# Designing a minibinder against a helix-turn-helix regulator

The target is a helix-turn-helix transcriptional regulator from the Terrabacteria group, or possibly one domain of it. Its binding site is a largely helical surface where hydrophobic side chains lie among polar and charged ones.

Target sequence: MLDLLANKWSALAIGALEDGPQRFGQLRRRLEGVSPKVLSQTLRRLEDHGMLTRTVYAEVPPRVEYELTDLGHSASVPLKDLRNWVEENVPRH

Starting minibinder, 63 residues: MSEAEIDARLAGLKRPVRRRLRPVVRLILAQGPTEKSRETIEFVLDVVRDAANAVERRFRAAN

Predicted structure:
């Protein structure tokens, strides 16, 4: 069960990053219901598999951004297709 | 890892999803060591498989 939830957040995080780099706080707001601990674990797992990179900008305070790699973008394609299919085939109300 | 092994792991997925995953698997295999590549392929397959299953459940519940 925890693995199923982790895969859900991985898919949603990949989707949130399709449009470009995001900060941790932006991702947390877009992925409603995710805890900071779970989001951190999700991003680490994605990074470990080469799906995203984490960049620290030397600012005060430091700014951290996450961005999909080429592999991350390639994996986003089937996930985007699935999301679009839901929007086209599931009634709105 | 052979195409047949990949297809076997994707057997529970619809053909359009399987077709979109093949380029992802090829990109992974082109990038690195076979053992790490296998782990990353399994990770990606699991993520996409779970998403596809969730979509199918939503569709069945709506119909």
């Amino acid at each position: 069960m925890l693995d199923l939830l982790a895969n859900k957040w991985s898919a949603l995080a990949i989707g949130a990053l399709e449009d470009g780099p995001q900060r941790f706080g932006q991702l947390r707001r877009r992925l409603e219901g995710v805890s900071p601990k779970v989001l951190s674990q999700t991003l680490r797992r994605l990074e470990d598999h080469g799906m995203l990179t984490r960049t620290v900008y030397a600012e005060v305070p430091p700014r951290v951004e996450y961005e999909l790699t080429d592999l991350g973008h390639s994996a986003s394609v089937p996930l985007k297709d699935l999301r679009n299919w839901v929007e086209e085939n599931v009634p709105r109300h | 890892m052979s195409e047949a092994e990949i297809d076997a792991r994707l057997a529970g997925l619809k053909r359009p999803v399987r077709r979109r995953l093949r380029p992802v698997v090829r990109l992974i295999l082109a990038q690195g060591p076979t053992e790490k590549s296998r782990e990353t392929i399994e990770f990606v397959l699991d993520v996409v498989r779970d998403a596809a299953n969730a979509v199918e459940r939503r569709f069945r519940a709506a119909n």

The binder's helix 1 runs along the target from L71 to D81. Its helix 2 meets the target around N7 to A11, R45 to M51, and P78 to V86. All structures, and all verdicts on whether binding rises, falls or holds, come from computation rather than measurement. Each mutant is made from the best design so far, called the incumbent, and compared with it.

## 1. R20F

Would the R20F mutant bind the target better or worse than the starting design?

Far worse, by prediction. In helix 1, R20 lies against target P78 and D81 and forms a salt bridge with D81. With phenylalanine there, the binder cannot be reliably placed on the target. A likely reason is that the ring offers the carboxylate neither a charge nor a hydrogen bond. R20 stays.

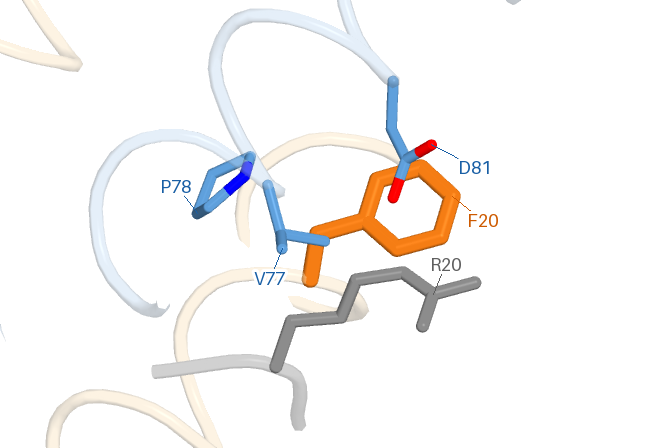
R20F near target V77, P78 and D81, with the old side chain in gray, the new one in orange and target residues in blue. Here and below, any dashes link polar atoms that lie close in one sampled model; the description keeps to bonds found in a majority of the models.

## 2. R20N

For R20N, in which direction does predicted binding move, if at all?

It stays about level. Asparagine trades the salt bridge for a hydrogen bond to target D81 and rests against target V77 and P78. Read alongside R20F, this suggests that D81 needs a polar partner here, though not necessarily a charged one. The starting design remains the incumbent.

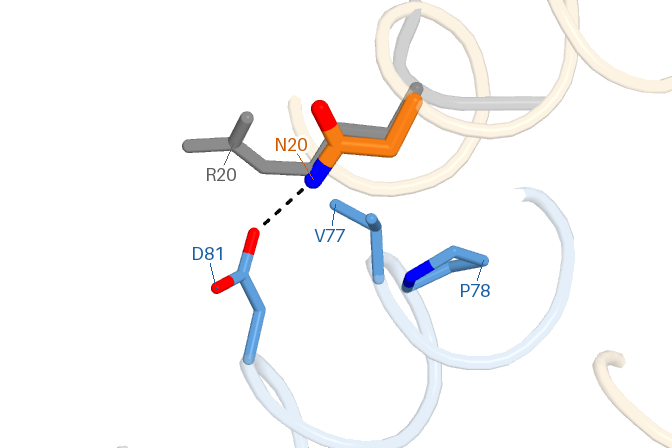
R20N beside target V77, P78 and D81.

## 3. L27M

Can L27M be ordered without expecting a loss of binding?

Yes, binding is predicted to improve. In helix 1, L27 contacts target L71, and methionine keeps that contact while also reaching target S74. Its longer, unbranched side chain probably follows the surface of the target helix more closely. L27M is carried forward.

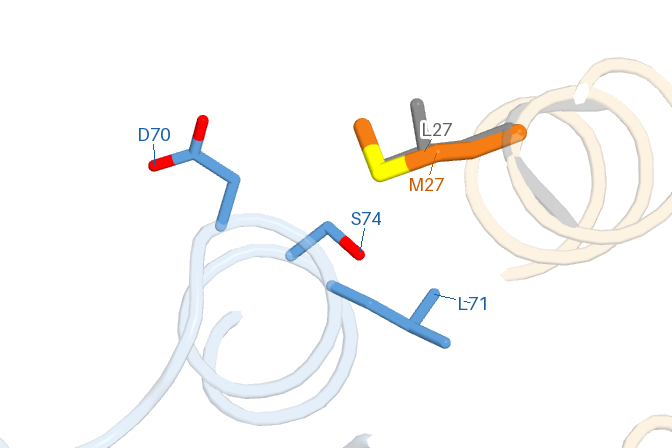
L27M with target D70, L71 and S74.

## 4. A52F

Would A52F bind better or worse than the incumbent?

Worse, in the prediction. A52 in helix 2 sits against target L82, and phenylalanine meets the same leucine without finding another partner. The ring presumably adds awkward bulk where a methyl group already fits. A52 stays.

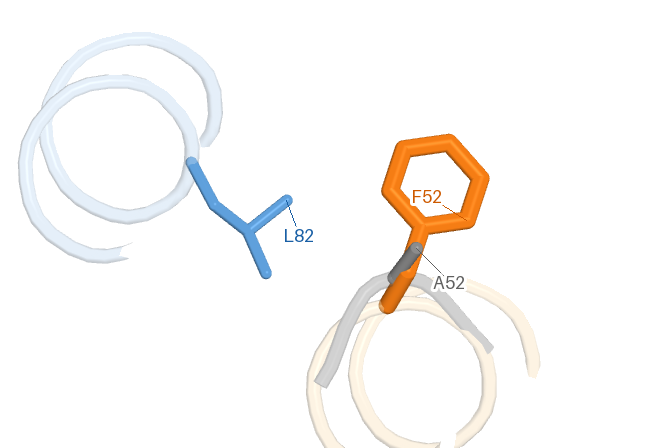
A52F next to target L82.

## 5. Q31R/D46N

Which way, if either, does Q31R/D46N move binding?

Upward: predicted binding improves. In helix 1, Q31 only grazes target L71, while arginine grazes both H49 and L71. In helix 2, position 46 brushes target N7 before and after. These faint contacts do not explain the gain. Both mutations make the binder more positive, which might suit acidic target residues such as D48 and D70, but neither can be credited alone. Both are carried forward.

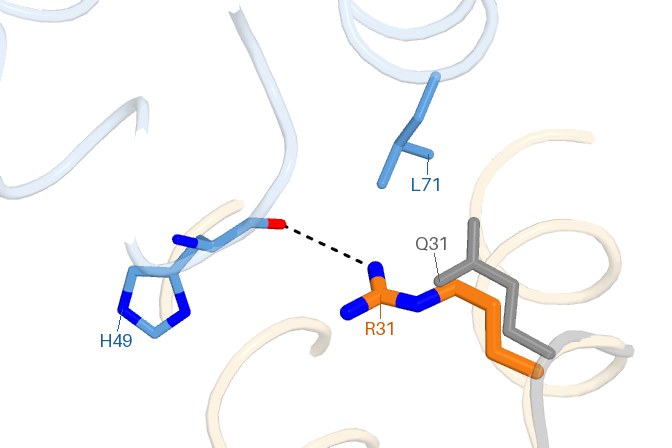
Q31R with target H49 and L71.

## 6. R26E/R58L

Is R26E/R58L a safe order if binding must be preserved?

No, binding is predicted to drop. Position 26 in helix 1 has no lasting contact with the target in either form, and position 58 in helix 2 only skims target V86 and V90 throughout. The contacts leave the loss unexplained, although the shift toward negative charge is a possible cause. Both arginines stay.

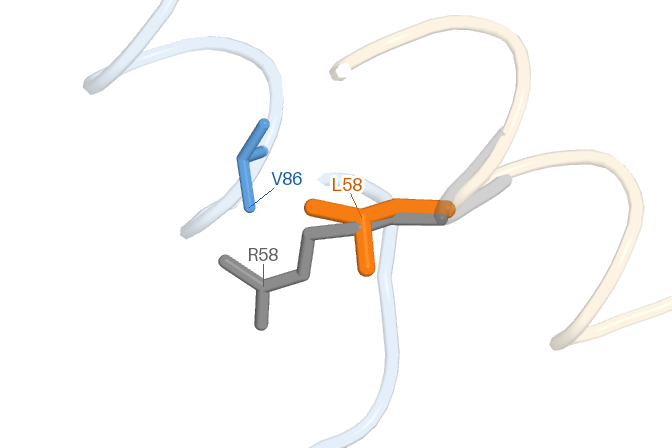
R58L near target V86.

## 7. P16Q

Would P16Q bind more or less strongly than the incumbent?

Far more strongly, by prediction. P16 in helix 1 makes no stable target contact, whereas glutamine lies against target D81 and hydrogen-bonds to it. The effect spreads along the helix: binder R9 gains a hydrogen bond to target N89, and binder L13 settles onto target L82 and W85, while binder L21 loses contact with target P78.

Proline restricts the backbone and lacks the amide hydrogen used in helical hydrogen bonding. Replacing it plausibly lets this stretch lie better along the target. P16Q is carried forward.

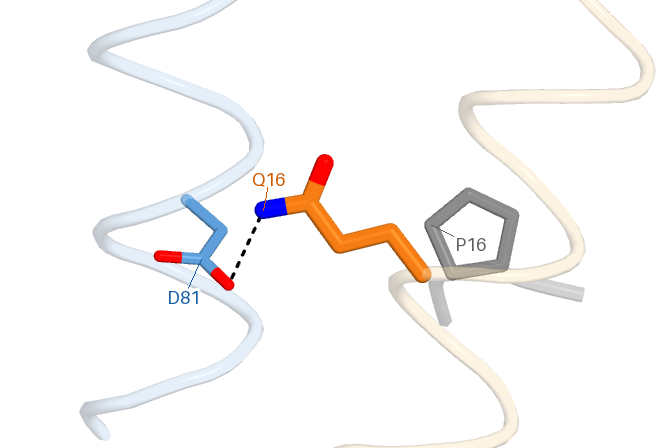
P16Q beside target D81.

## 8. A51W/F59T

For A51W/F59T, what is the direction of any change in binding?

Steeply downward, in the prediction. Both positions lie in helix 2. A51 lightly touches target L79 and L82, while tryptophan presses against target A11, L12 and L82. F59 covers target W85, N89 and V90, but threonine scarcely reaches V90.

The binder also shifts, losing its R9 hydrogen bond to target N89, its Q16 packing against target D81 and its M27 contact with target S74. The tryptophan may act as a wedge, the lost ring may have been an anchor, or both. Neither mutation is kept.

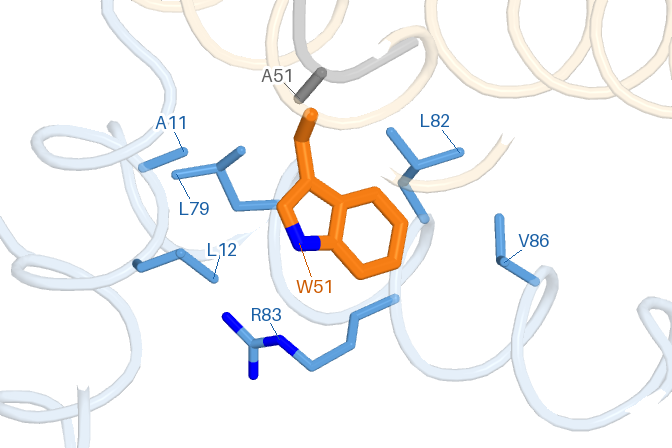
A51W among target A11, L12, L79, L82, R83 and V86.

## 9. E39L/T40F

Can E39L/T40F be ordered without concern for binding?

No, predicted binding falls sharply. In helix 2, E39 brushes target H49, and T40 both rests against that histidine and hydrogen-bonds to it. The mutant yields no trustworthy bound arrangement. Exchanging a small hydrogen-bonding side chain for a large ring is a plausible cause, but E39L may contribute too. The incumbent stands.

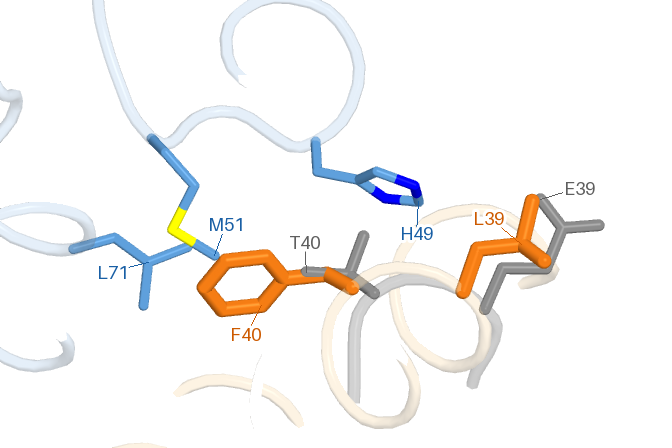
E39L/T40F laid onto the incumbent's pose, with target H49, M51 and L71.

## 10. R18K

Would R18K bind better or worse than the incumbent?

Neither; predicted binding is about the same. At this helix 1 position, neither arginine nor lysine holds a contact with the target. The exchange also preserves the positive charge, so the target probably sees little difference. R18 stays.

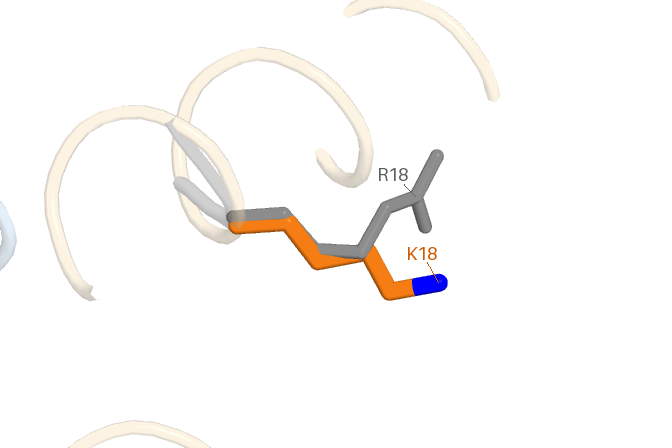
R18K, with no target residue close enough to be drawn.

## 11. V24R/A51I

In which direction, if any, does V24R/A51I take binding?

Downward, and by a large predicted margin. V24 in helix 1 nestles against target S74 and A75, while A51 in helix 2 just reaches target L79 and L82. With both enlarged, no dependable complex emerges. Arginine may be too long and charged for its close fit, and isoleucine may crowd helix 2. Their effects cannot be separated, and neither is kept.

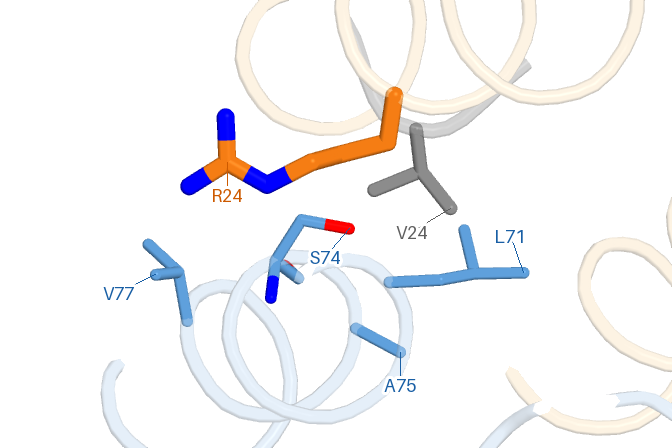
V24R laid onto the incumbent's pose, with target L71, S74, A75 and V77.

## 12. Q16K

Can Q16K be ordered without giving up predicted binding?

Yes, binding is expected to hold steady. Lysine still lies against target D81 but lacks glutamine's hydrogen bond. That bond therefore seems dispensable, which supports the idea that P16Q helps mainly by removing proline, or through the packing that both replacements supply. Q16 stays.

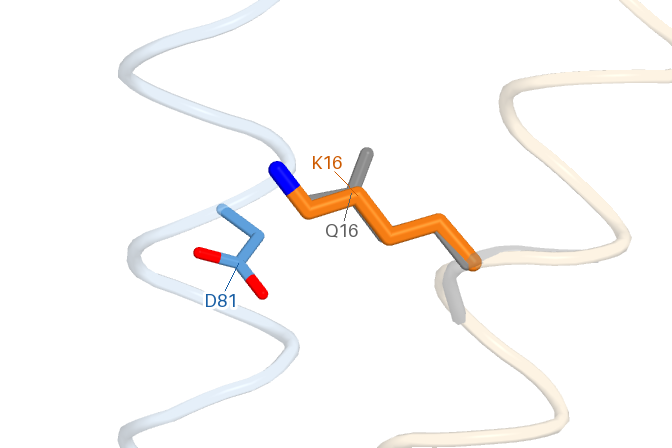
Q16K next to target D81.

## 13. V47I

Would V47I be a stronger or weaker binder than the incumbent?

Neither, by prediction. V47 in helix 2 fits against target N7, S10, A11 and L79, and isoleucine meets the same residues. The site apparently has room for a slightly larger branched side chain without rewarding it. V47 stays.

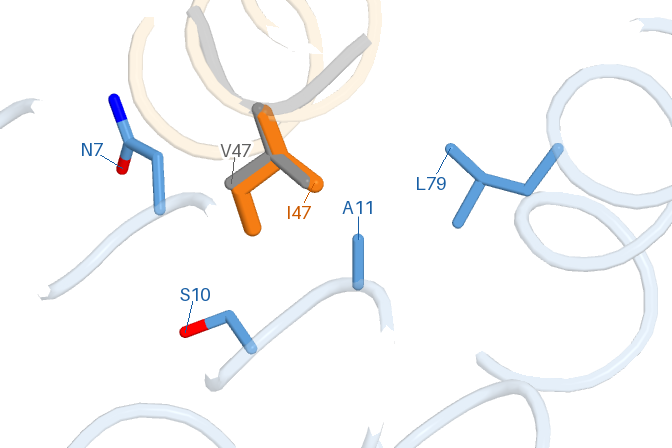
V47I among target N7, S10, A11 and L79.

## 14. R20N/V44T

For R20N/V44T, does binding move up, down or not at all?

Predicted binding shows no clear movement. N20 again replaces the salt bridge to target D81 with a hydrogen bond, and it maintains contact with target V77 and P78. In helix 2, V44 rests on target M51, which threonine only grazes. Threonine's similar size and branching may explain why the looser contact is tolerated. The incumbent is unchanged.

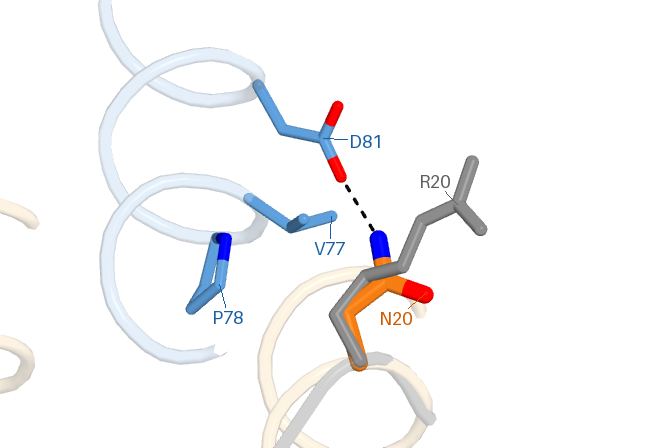
R20N with target V77, P78 and D81.

## 15. V47Y

Is V47Y safe to order as far as binding goes?

No, binding is expected to weaken. Tyrosine keeps valine's contacts with target N7, A11 and L79, exchanges S10 for I14, and hydrogen-bonds to the backbone of target A75. Binder F43 picks up target S10, but binder V44 loses target M51 and binder V48 loses target L79. The ring seems to win its own contacts at the expense of neighboring hydrophobic packing. V47 stays.

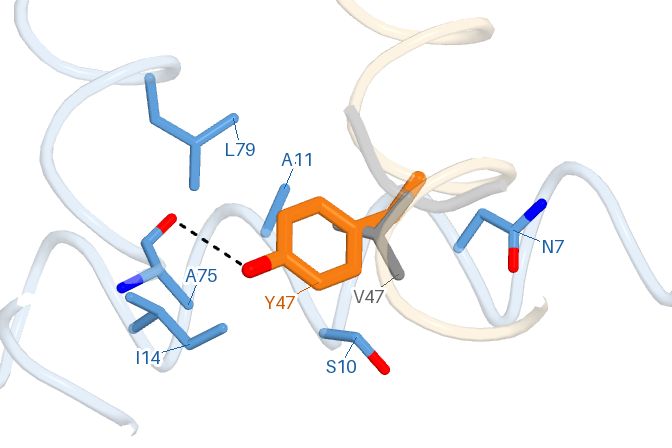
V47Y among target N7, S10, A11, I14, A75 and L79.

## 16. V44K

Would V44K bind better or worse than the incumbent?

Far worse, according to the prediction. Valine makes a hydrophobic contact with target M51, whereas the lysine mutant has no convincing placement on the target. Since threonine is tolerated here alongside R20N, the likely problem is lysine's length or the cost of burying its charge, more than polarity itself. V44 stays.

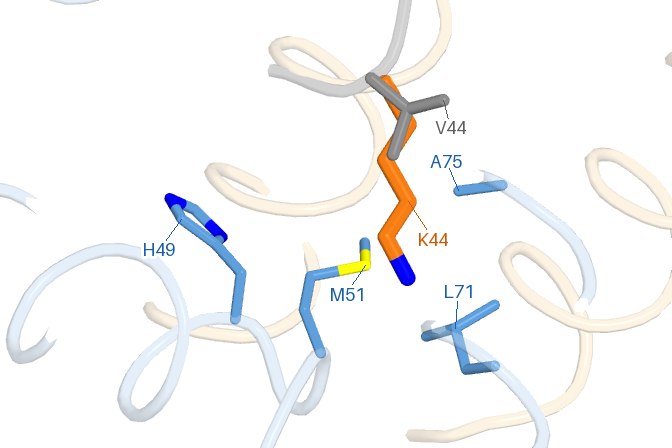
V44K laid onto the incumbent's pose, with target H49, M51, L71 and A75.

## What this target wants from a binder

The best design is mutant 7, which carries P16Q/L27M/Q31R/D46N. Its modelled interface is confident, and it is predicted to bind far better than the starting design.

Final sequence: MSEAEIDARLAGLKRQVRRRLRPVVRMILARGPTEKSRETIEFVLNVVRDAANAVERRFRAAN

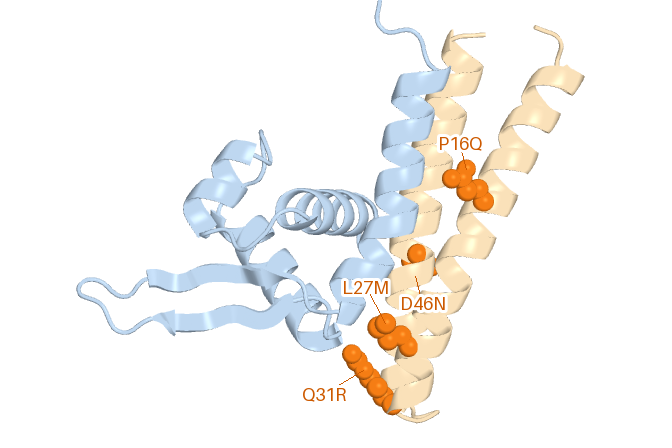
The final complex, with the target in pale blue, the binder in pale orange and side chains that differ from the start as orange spheres.

Along helix 1, the predictions favor glutamine or lysine over proline at position 16. With glutamine there, binder L13 reaches target L82 and W85, and binder R9 reaches target N89. They also favor a polar partner for target D81 at position 20, either arginine or asparagine, and methionine over leucine at 27, against target D70, L71 and S74. Binder V17, V24 and I28 complete this helix's packing.

Along helix 2, they favor compact side chains: valine at 44 against target M51, with threonine apparently tolerated, valine or isoleucine at 47, and alanine at 52 against target L82. Binder F43, V48, V55 and F59 supply further hydrophobic packing, while K36, T40 and D50 make polar contacts with target D48, H49 and N7, respectively. These further roles rest on the modelled structure, since no mutant isolates them.

The predictions argue against aromatic rings at 20, 47 and 52, and against lysine at 44. The paired mutations suggest, less certainly, keeping 24, 40 and 51 small, retaining the ring at 59, and avoiding a more negative overall charge.